Mutating a nanobody against an archaeal Toprim domain-containing protein

The target was a Toprim domain-containing protein from Archaea.

Target sequence: MSLSRRKFDYILEHVKRLKELSMECPVIVEGARDEQALRAVGVEGEILKVQTAGSVVEFCEGIAARYDEVILFTDLDSAGKRIGKAVKKYLTDKGVKVDDNTAKRLMYALDTAEAENLSKRFEKACRRFRYP

Starting nanobody, numbered sequentially rather than by an antibody scheme: QVKLEESGGGSVQTGGSLRLTCAASGRTKSIFVMGWFRQAPGKEREFVSGILSSNGFTGYADSVKGRFTISRDNAKNTVDLQMNSLKPEDTAIYYCAATLGVFFSRYGGSSVYWGQGTQVTVSS

This is the structural model for those sequences.
Amino acid sequence: MSLSRRKFDYILEHVKRLKELSMECPVIVEGARDEQALRAVGVEGEILKVQTAGSVVEFCEGIAARYDEVILFTDLDSAGKRIGKAVKKYLTDKGVKVDDNTAKRLMYALDTAEAENLSKRFEKACRRFRYP
Amino acid sequence: QVKLEESGGGSVQTGGSLRLTCAASGRTKSIFVMGWFRQAPGKEREFVSGILSSNGFTGYADSVKGRFTISRDNAKNTVDLQMNSLKPEDTAIYYCAATLGVFFSRYGGSSVYWGQGTQVTVSS
């Protein structure tokens, strides 16, 4: 589906929102390439990588001890959805608020299921619309 | 709140160069786009150039493309406008601008902060 100006403005608003939210709470990604992509779209806050822990349980227990809210930014393919669902369930059961809507909206709007591709897709869109 | 201060304006002959600098202070991490507008006598303020904080992408008005270059120093929170091959029609007050919103060049945007302006005069 081709990228319209209205969809591009939507992408801009959600990149801005992600940047703002990341200053207030950590962003959870799967691995280092995802972290690189989020840094490249302007995320400056803390990024936590699931792949650095020995298990999802270990990862989530470390987070629940430190944070009240997180942004979940795992992939939207089958493997990423399984990881994200497990993380969200564990953290929610521990009383941690989980925002996964910002990630879904951005990745759908940029037509990607993988967080690691976000920055390249955003750059391409900016180039197409000569933004700013 | 964001405060912007311009420097580098002045007078130059046609074909000359000037470099403008804008220094931002305050809540600079909330800035989404910074850049430059200009206003010539008897005309409305117009977009000149902008730079996106998230990925460093730049935009230019067609009238300055190829002659002006915008750049950013993230550590100093400054934005420079290198103006080459200046023409008399570039004569204007140049304003630094920053927005916390997404609409910059086309809409003026909500939450736009303006500098006081610096005069650029290009003589024949």

All structures and binding outcomes described here were computed, and none was measured.

The first mutant combined I51L and F57Y in the nanobody's CDR2 and ranked about level with the starting design. Position 51 only grazed target Pro132, whether it held isoleucine or leucine. Tyr57 kept the packing of Phe57 against target Glu123, Cys126 and Arg127 and also reached Tyr131, but the extra contact brought no evident benefit. Neither mutation was kept.

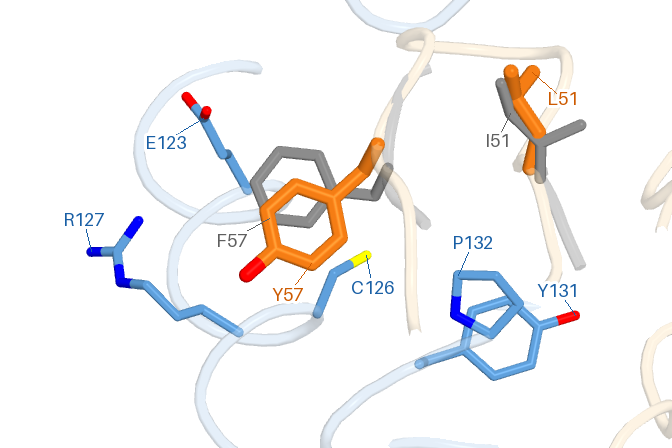
F57Y and I51L, with the old side chains gray, the new ones orange and target Glu123, Cys126, Arg127, Tyr131 and Pro132 blue. Each close-up shows one of several predicted models, with close polar atoms joined by dashes; the text counts only contacts that most of the models share.

With I51P and R106Q, predicted binding was far weaker than for the starting design. In CDR3, Arg106 had formed a salt bridge with target Asp9 while lying against the like-charged Arg5. Glutamine cannot form that bridge, and proline at position 51 may have distorted the CDR2 backbone. The mutant could not be placed reliably on the target, and either mutation might have been responsible.

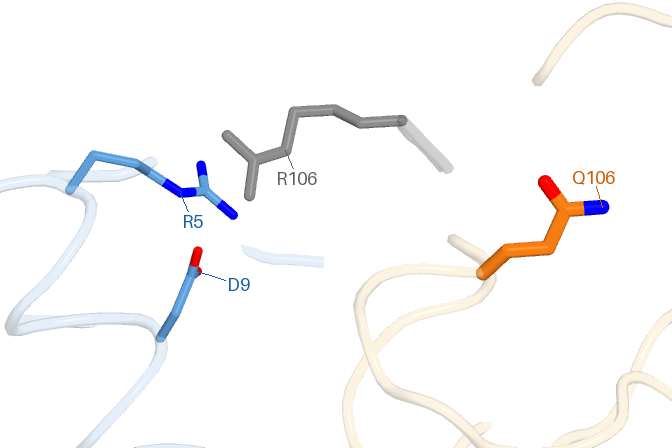
R106Q overlaid on the earlier pose, near target Arg5 and Asp9.

The pair G50M and G101A was predicted to bind far worse. Both nanobody glycines had made only glancing contact, Gly50 with target Pro132 and Gly101 with target Lys16, and no dependable complex emerged once they were replaced. Glycine fits spaces and backbone conformations that other residues cannot, so either may have mattered more than its contacts suggested.

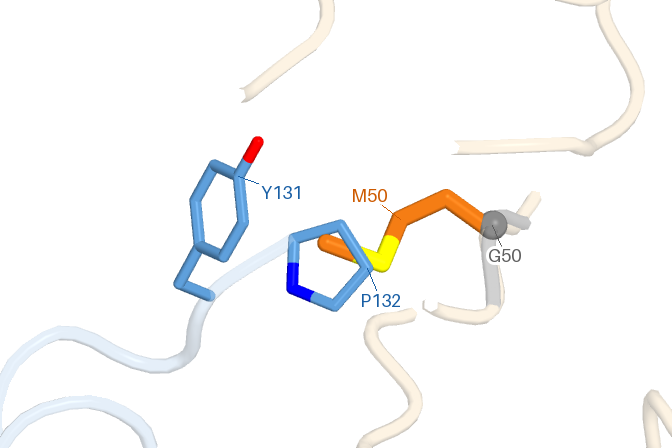
G50M laid onto the earlier pose, beside target Tyr131 and Pro132.

On its own, G59A ranked far lower than the starting design. Gly59 in CDR2 had just brushed target Pro132, yet one added methyl group left the nanobody without a well-defined binding mode. So light a contact does not explain the loss, although a lack of room or a need for glycine's flexibility could.

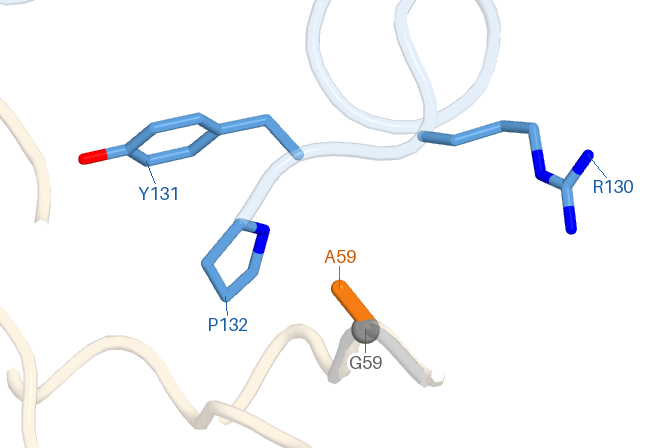
G59A superimposed on the earlier pose, with target Arg130, Tyr131 and Pro132.

The CDR3 mutation V102P was expected to reduce affinity sharply. Val102 had packed against Leu12, Glu13 and Lys16 on a target helix and made a backbone hydrogen bond to target Tyr131. Proline lacks an amide hydrogen and restricts the backbone, so it may have disrupted both that bond and the shape of the loop. There was no reliable model of the mutant complex to confirm this.

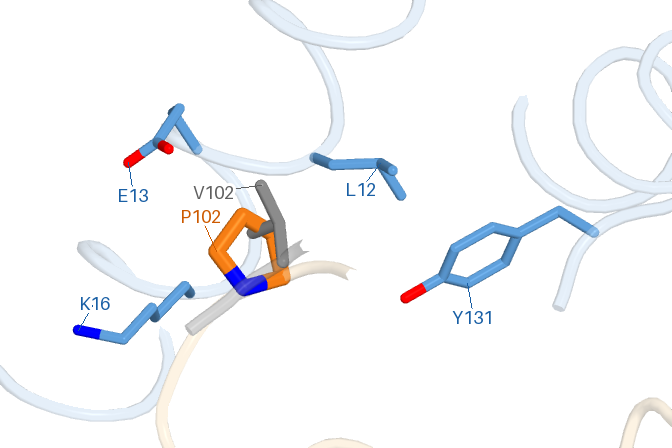
V102P among target Leu12, Glu13, Lys16 and Tyr131.

A mutant carrying G50N and S54N ranked far lower, and its position on the target was uncertain. In the starting nanobody, Ser54 had rested on target Val41 and Gly50 had lain near Pro132. This second unfavorable result involving Gly50 hinted at little room there, but a contribution from Asn54 could not be excluded.

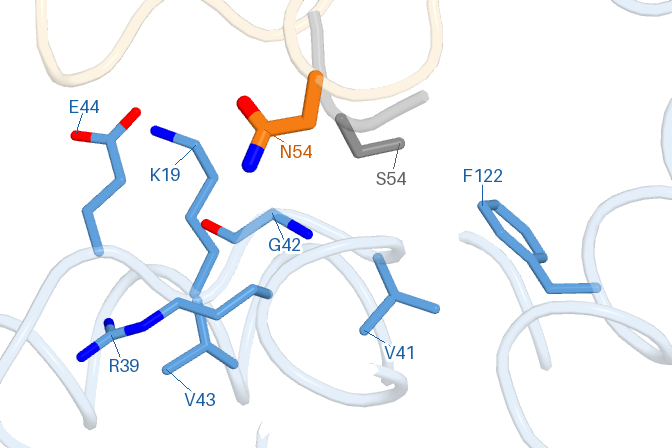
S54N laid onto the earlier pose, near target Lys19, Val41, Gly42 and Phe122.

With I51L and L52W, predicted binding was much weaker, and no trustworthy complex emerged. Nanobody Leu52 had packed against two aromatic target residues, Phe122 and Tyr131, where tryptophan may have been too bulky. Because I51L had already appeared in a neutral mutant, L52W was the likelier cause, though it was not tested alone.

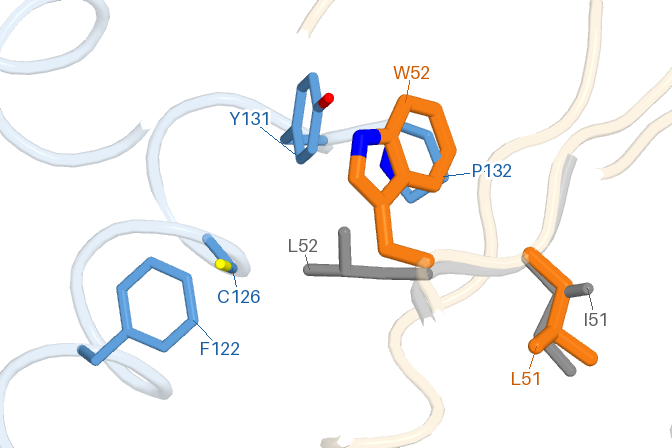
L52W and I51L overlaid on the earlier pose, with target Phe122, Cys126, Tyr131 and Pro132.

The CDR3 pair L100D and F103Y was predicted to bind better than the starting design. Phe103 had packed only on target Asp9, whereas Tyr103 hydrogen-bonded to Arg5 and Asp9 and packed against Asp9, Leu12 and Tyr131. A ring tipped with a hydroxyl plausibly suited this mixture of charged and nonpolar groups. Position 100 scarcely touched target Lys16 before or after. Meanwhile, nanobody Arg106 lost its salt bridge to Asp9 and its potentially repulsive contact with Arg5. The contacts pointed toward Tyr103, but the two mutations were not separated. Both were carried forward in the best design so far.

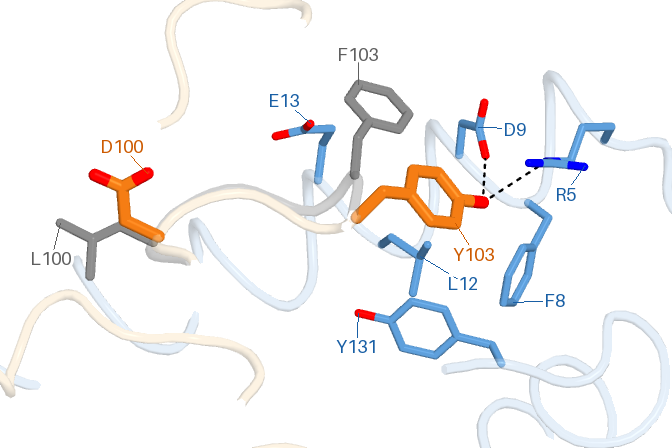
F103Y and L100D with target Arg5, Asp9, Leu12, Glu13 and Tyr131.

Adding F57D and Y103R to that design made predicted binding far weaker, with no convincing placement on the target. Phe57 had been packing on target Cys126, Arg127 and Tyr131, and Tyr103 had linked target Arg5 and Asp9. Exchanging both rings for charged groups probably sacrificed packing, and Arg103 may also have been repelled by Arg5 despite the nearby aspartate.

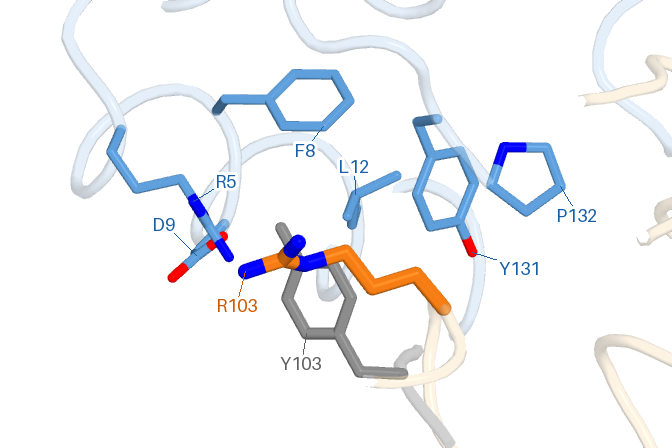
Y103R laid onto the earlier pose, near target Arg5, Asp9, Leu12 and Tyr131.

In CDR1, the single mutation V33M ranked far below the best design so far. Val33 had sat against target Tyr131, and the methionine mutant could not be positioned with confidence. Both side chains are hydrophobic, which suggested that valine's short, branched shape also mattered.

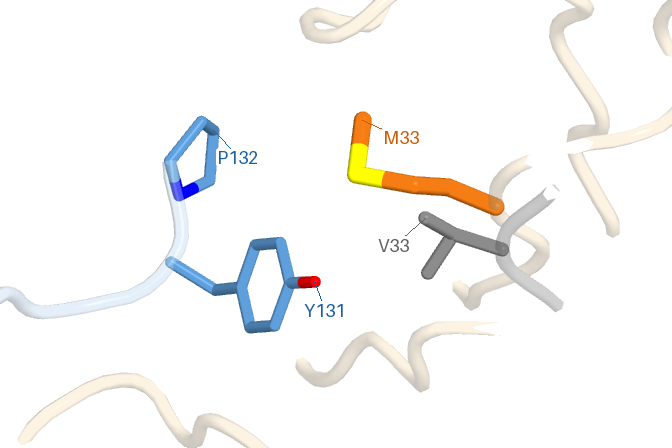
V33M beside target Tyr131 and Pro132.

The CDR2 mutation S54F was expected to enhance affinity. In the best design so far, Ser54 only skimmed target Lys19, Val41 and Gly42, whereas Phe54 packed against Val15, Val41, Gly42 and Phe122. The ring appeared to cover a hydrophobic patch that serine was too small and polar to use. As the only mutation, S54F could be credited with the gain, and it joined L100D and F103Y.

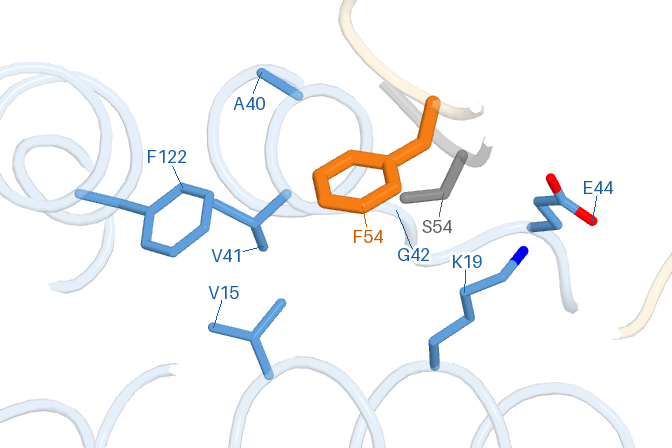
S54F among target Val15, Lys19, Val41, Gly42 and Phe122.

Together, L52W and Y107N were predicted to bind far worse than the Phe54 design. Leu52 had contacted target Phe122, Tyr131 and Pro132; Trp52 kept only Tyr131 of these and reached Leu12. Asn107 lacked the faint contact of Tyr107 with target Glu13. Elsewhere, nanobody Phe47 gained packing on Tyr131 and Asp100 a backbone hydrogen bond to target Lys16, but the salt bridge from framework Asp62 to target Arg130 disappeared, as did the backbone bond from Val102 to Tyr131. This fitted the idea that tryptophan crowded the site, again without isolating it.

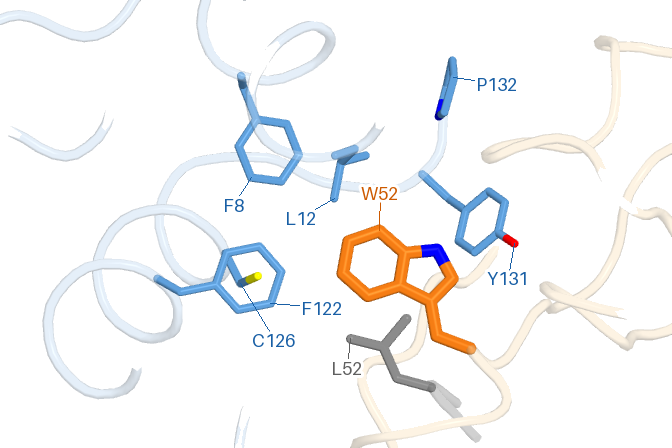
L52W with target Leu12, Phe122, Tyr131 and Pro132.

The G50V mutant ranked far lower and yielded no reliable complex. Here the loss could be assigned to nanobody position 50 alone. Methionine, asparagine and valine had now all accompanied large declines despite their different chemistry, suggesting that this spot near target Pro132 needed the small size or backbone freedom of glycine.

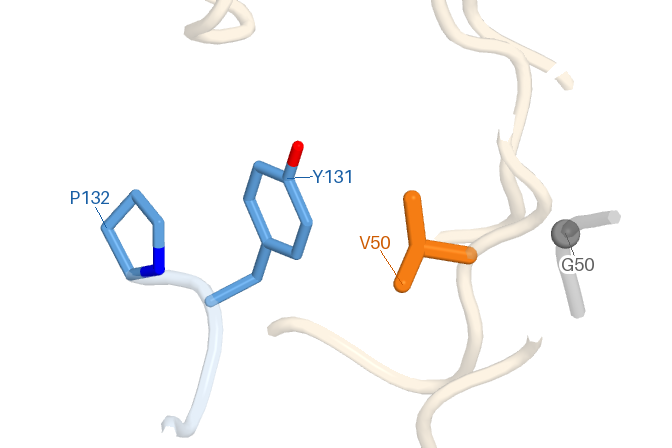
G50V next to target Tyr131 and Pro132.

With F57I and Y107K, predicted binding became stronger. Phe57 had lain on target Cys126 and Arg127, while Ile57 packed on Phe122, Glu123 and Cys126, perhaps fitting that helical surface more closely. Lys107 made no persistent contact where tyrosine had grazed target Glu13. Other nanobody residues also gained packing: Phe32 on target Lys19, Val33 on Pro132 and Phe54 on Ala40. The share of each mutation was unknown, and both entered the best design so far.

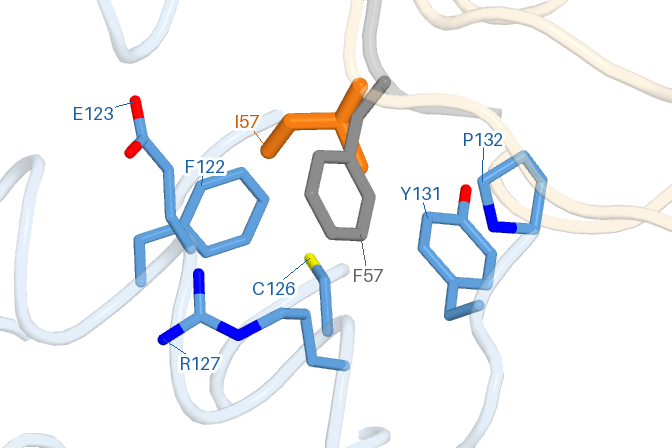
F57I against target Phe122, Glu123, Cys126 and Arg127.

Introducing K29W and V102W was expected to reduce affinity greatly. Lys29 had made a backbone hydrogen bond to target Lys19, whereas Trp29 merely brushed Glu44. Trp102 kept the backbone bond to target Tyr131, added a hydrogen bond to the Leu12 backbone and packed on Leu12, Val15, Lys16, Phe122 and Tyr131. However, nanobody Phe32, Val33 and Tyr103 lost their packing on target Val15, Pro132 and Asp9, respectively. The large ring may have made its contacts at its neighbors' expense, though the loss at position 29 could also have mattered.

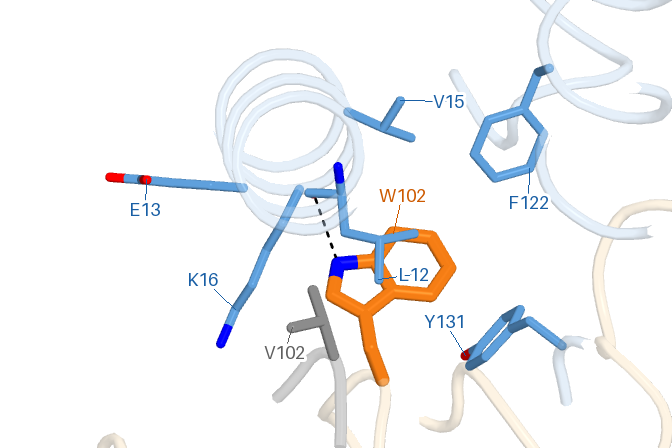
V102W among target Leu12, Val15, Lys16, Phe122 and Tyr131.

The combination of V33F and F54L ranked far lower. Phe33 packed on target Pro132 as valine had, but Leu54 retained only Val41 and Gly42, giving up Val15, Ala40 and Phe122. Nanobody Phe32 also lost its packing on target Lys19, and Leu52 on Pro132, while Asp100 gained a backbone hydrogen bond to Lys16. Leucine may have underfilled its patch, phenylalanine may have crowded position 33, or both.

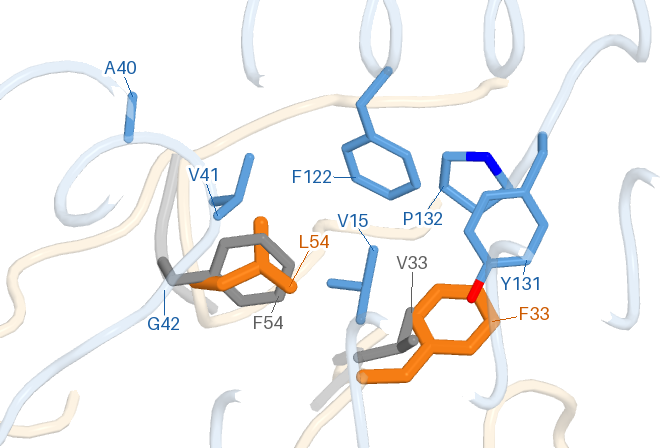
F54L and V33F with target Val15, Val41, Gly42, Phe122 and Pro132.

A mutant with V33T and N55K was predicted to bind far worse. Thr33 contacted target Tyr131 instead of Pro132. Asn55 had packed on target Ala40 and hydrogen-bonded to its backbone, whereas Lys55 formed a salt bridge with Glu123. The nanobody shifted, bringing Phe54 onto target Glu123 and Cys126, moving Phe32 from Val15 and Lys19 to Leu12, and breaking the bond from Lys29 to Lys19. Whichever mutation drove the shift, the new salt bridge apparently did not compensate.

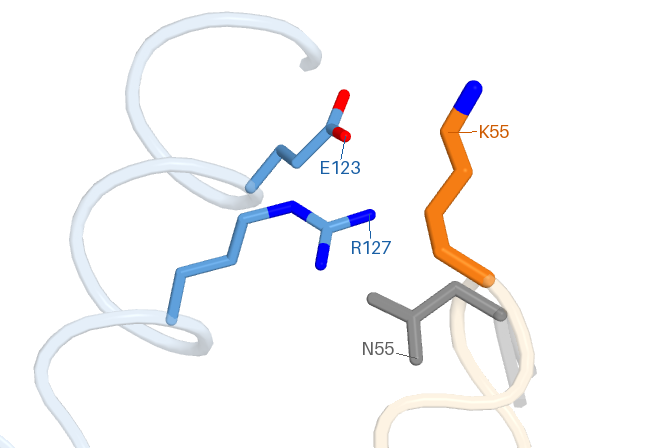
N55K near target Glu123 and Arg127, with the earlier nanobody laid onto the new pose.

The best design overall therefore carried S54F, F57I, L100D, F103Y and Y107K. It ranked far higher than the starting nanobody, and its interface was predicted with confidence.

Final sequence: QVKLEESGGGSVQTGGSLRLTCAASGRTKSIFVMGWFRQAPGKEREFVSGILSFNGITGYADSVKGRFTISRDNAKNTVDLQMNSLKPEDTAIYYCAATDGVYFSRKGGSSVYWGQGTQVTVSS

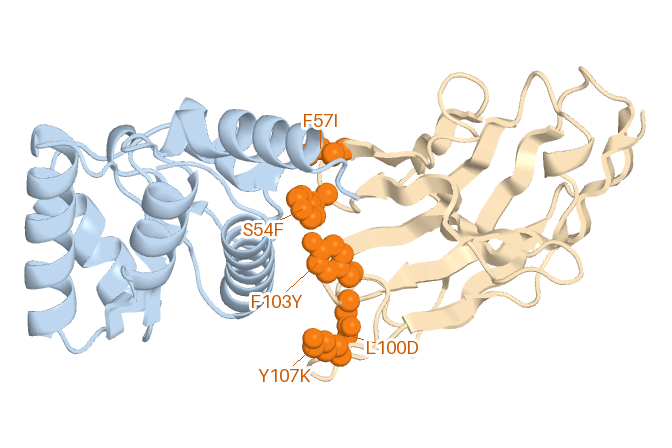
The final complex, with the target pale blue, the nanobody pale orange and the mutated side chains as orange spheres.

For this target, the predictions favored closely fitted hydrophobic side chains in CDR2: phenylalanine at position 54 over target Val15, Val41 and Phe122, leucine at 52 against Phe122, Tyr131 and Pro132, and isoleucine at 57 beside Cys126. In CDR3, they favored a compact valine at 102, with its backbone bonded to target Tyr131, and a tyrosine at 103 that could both pack and hydrogen-bond to Asp9. Nanobody Phe32 and Val33 supplied further packing, while Lys29, Asn55 and Asp62 made polar links to target Lys19, Ala40 and Arg130, respectively.

The clearest changes to avoid were replacing the nanobody's Gly50 or Gly59, lengthening Val33 and putting proline at 102. Evidence from paired mutations also weighed against tryptophan at 52 or 102 and against the charges tried at 55, 57 and 103. Added bulk was favored where it seemed to fill an open hydrophobic patch, and disfavored where it came with the loss of established contacts.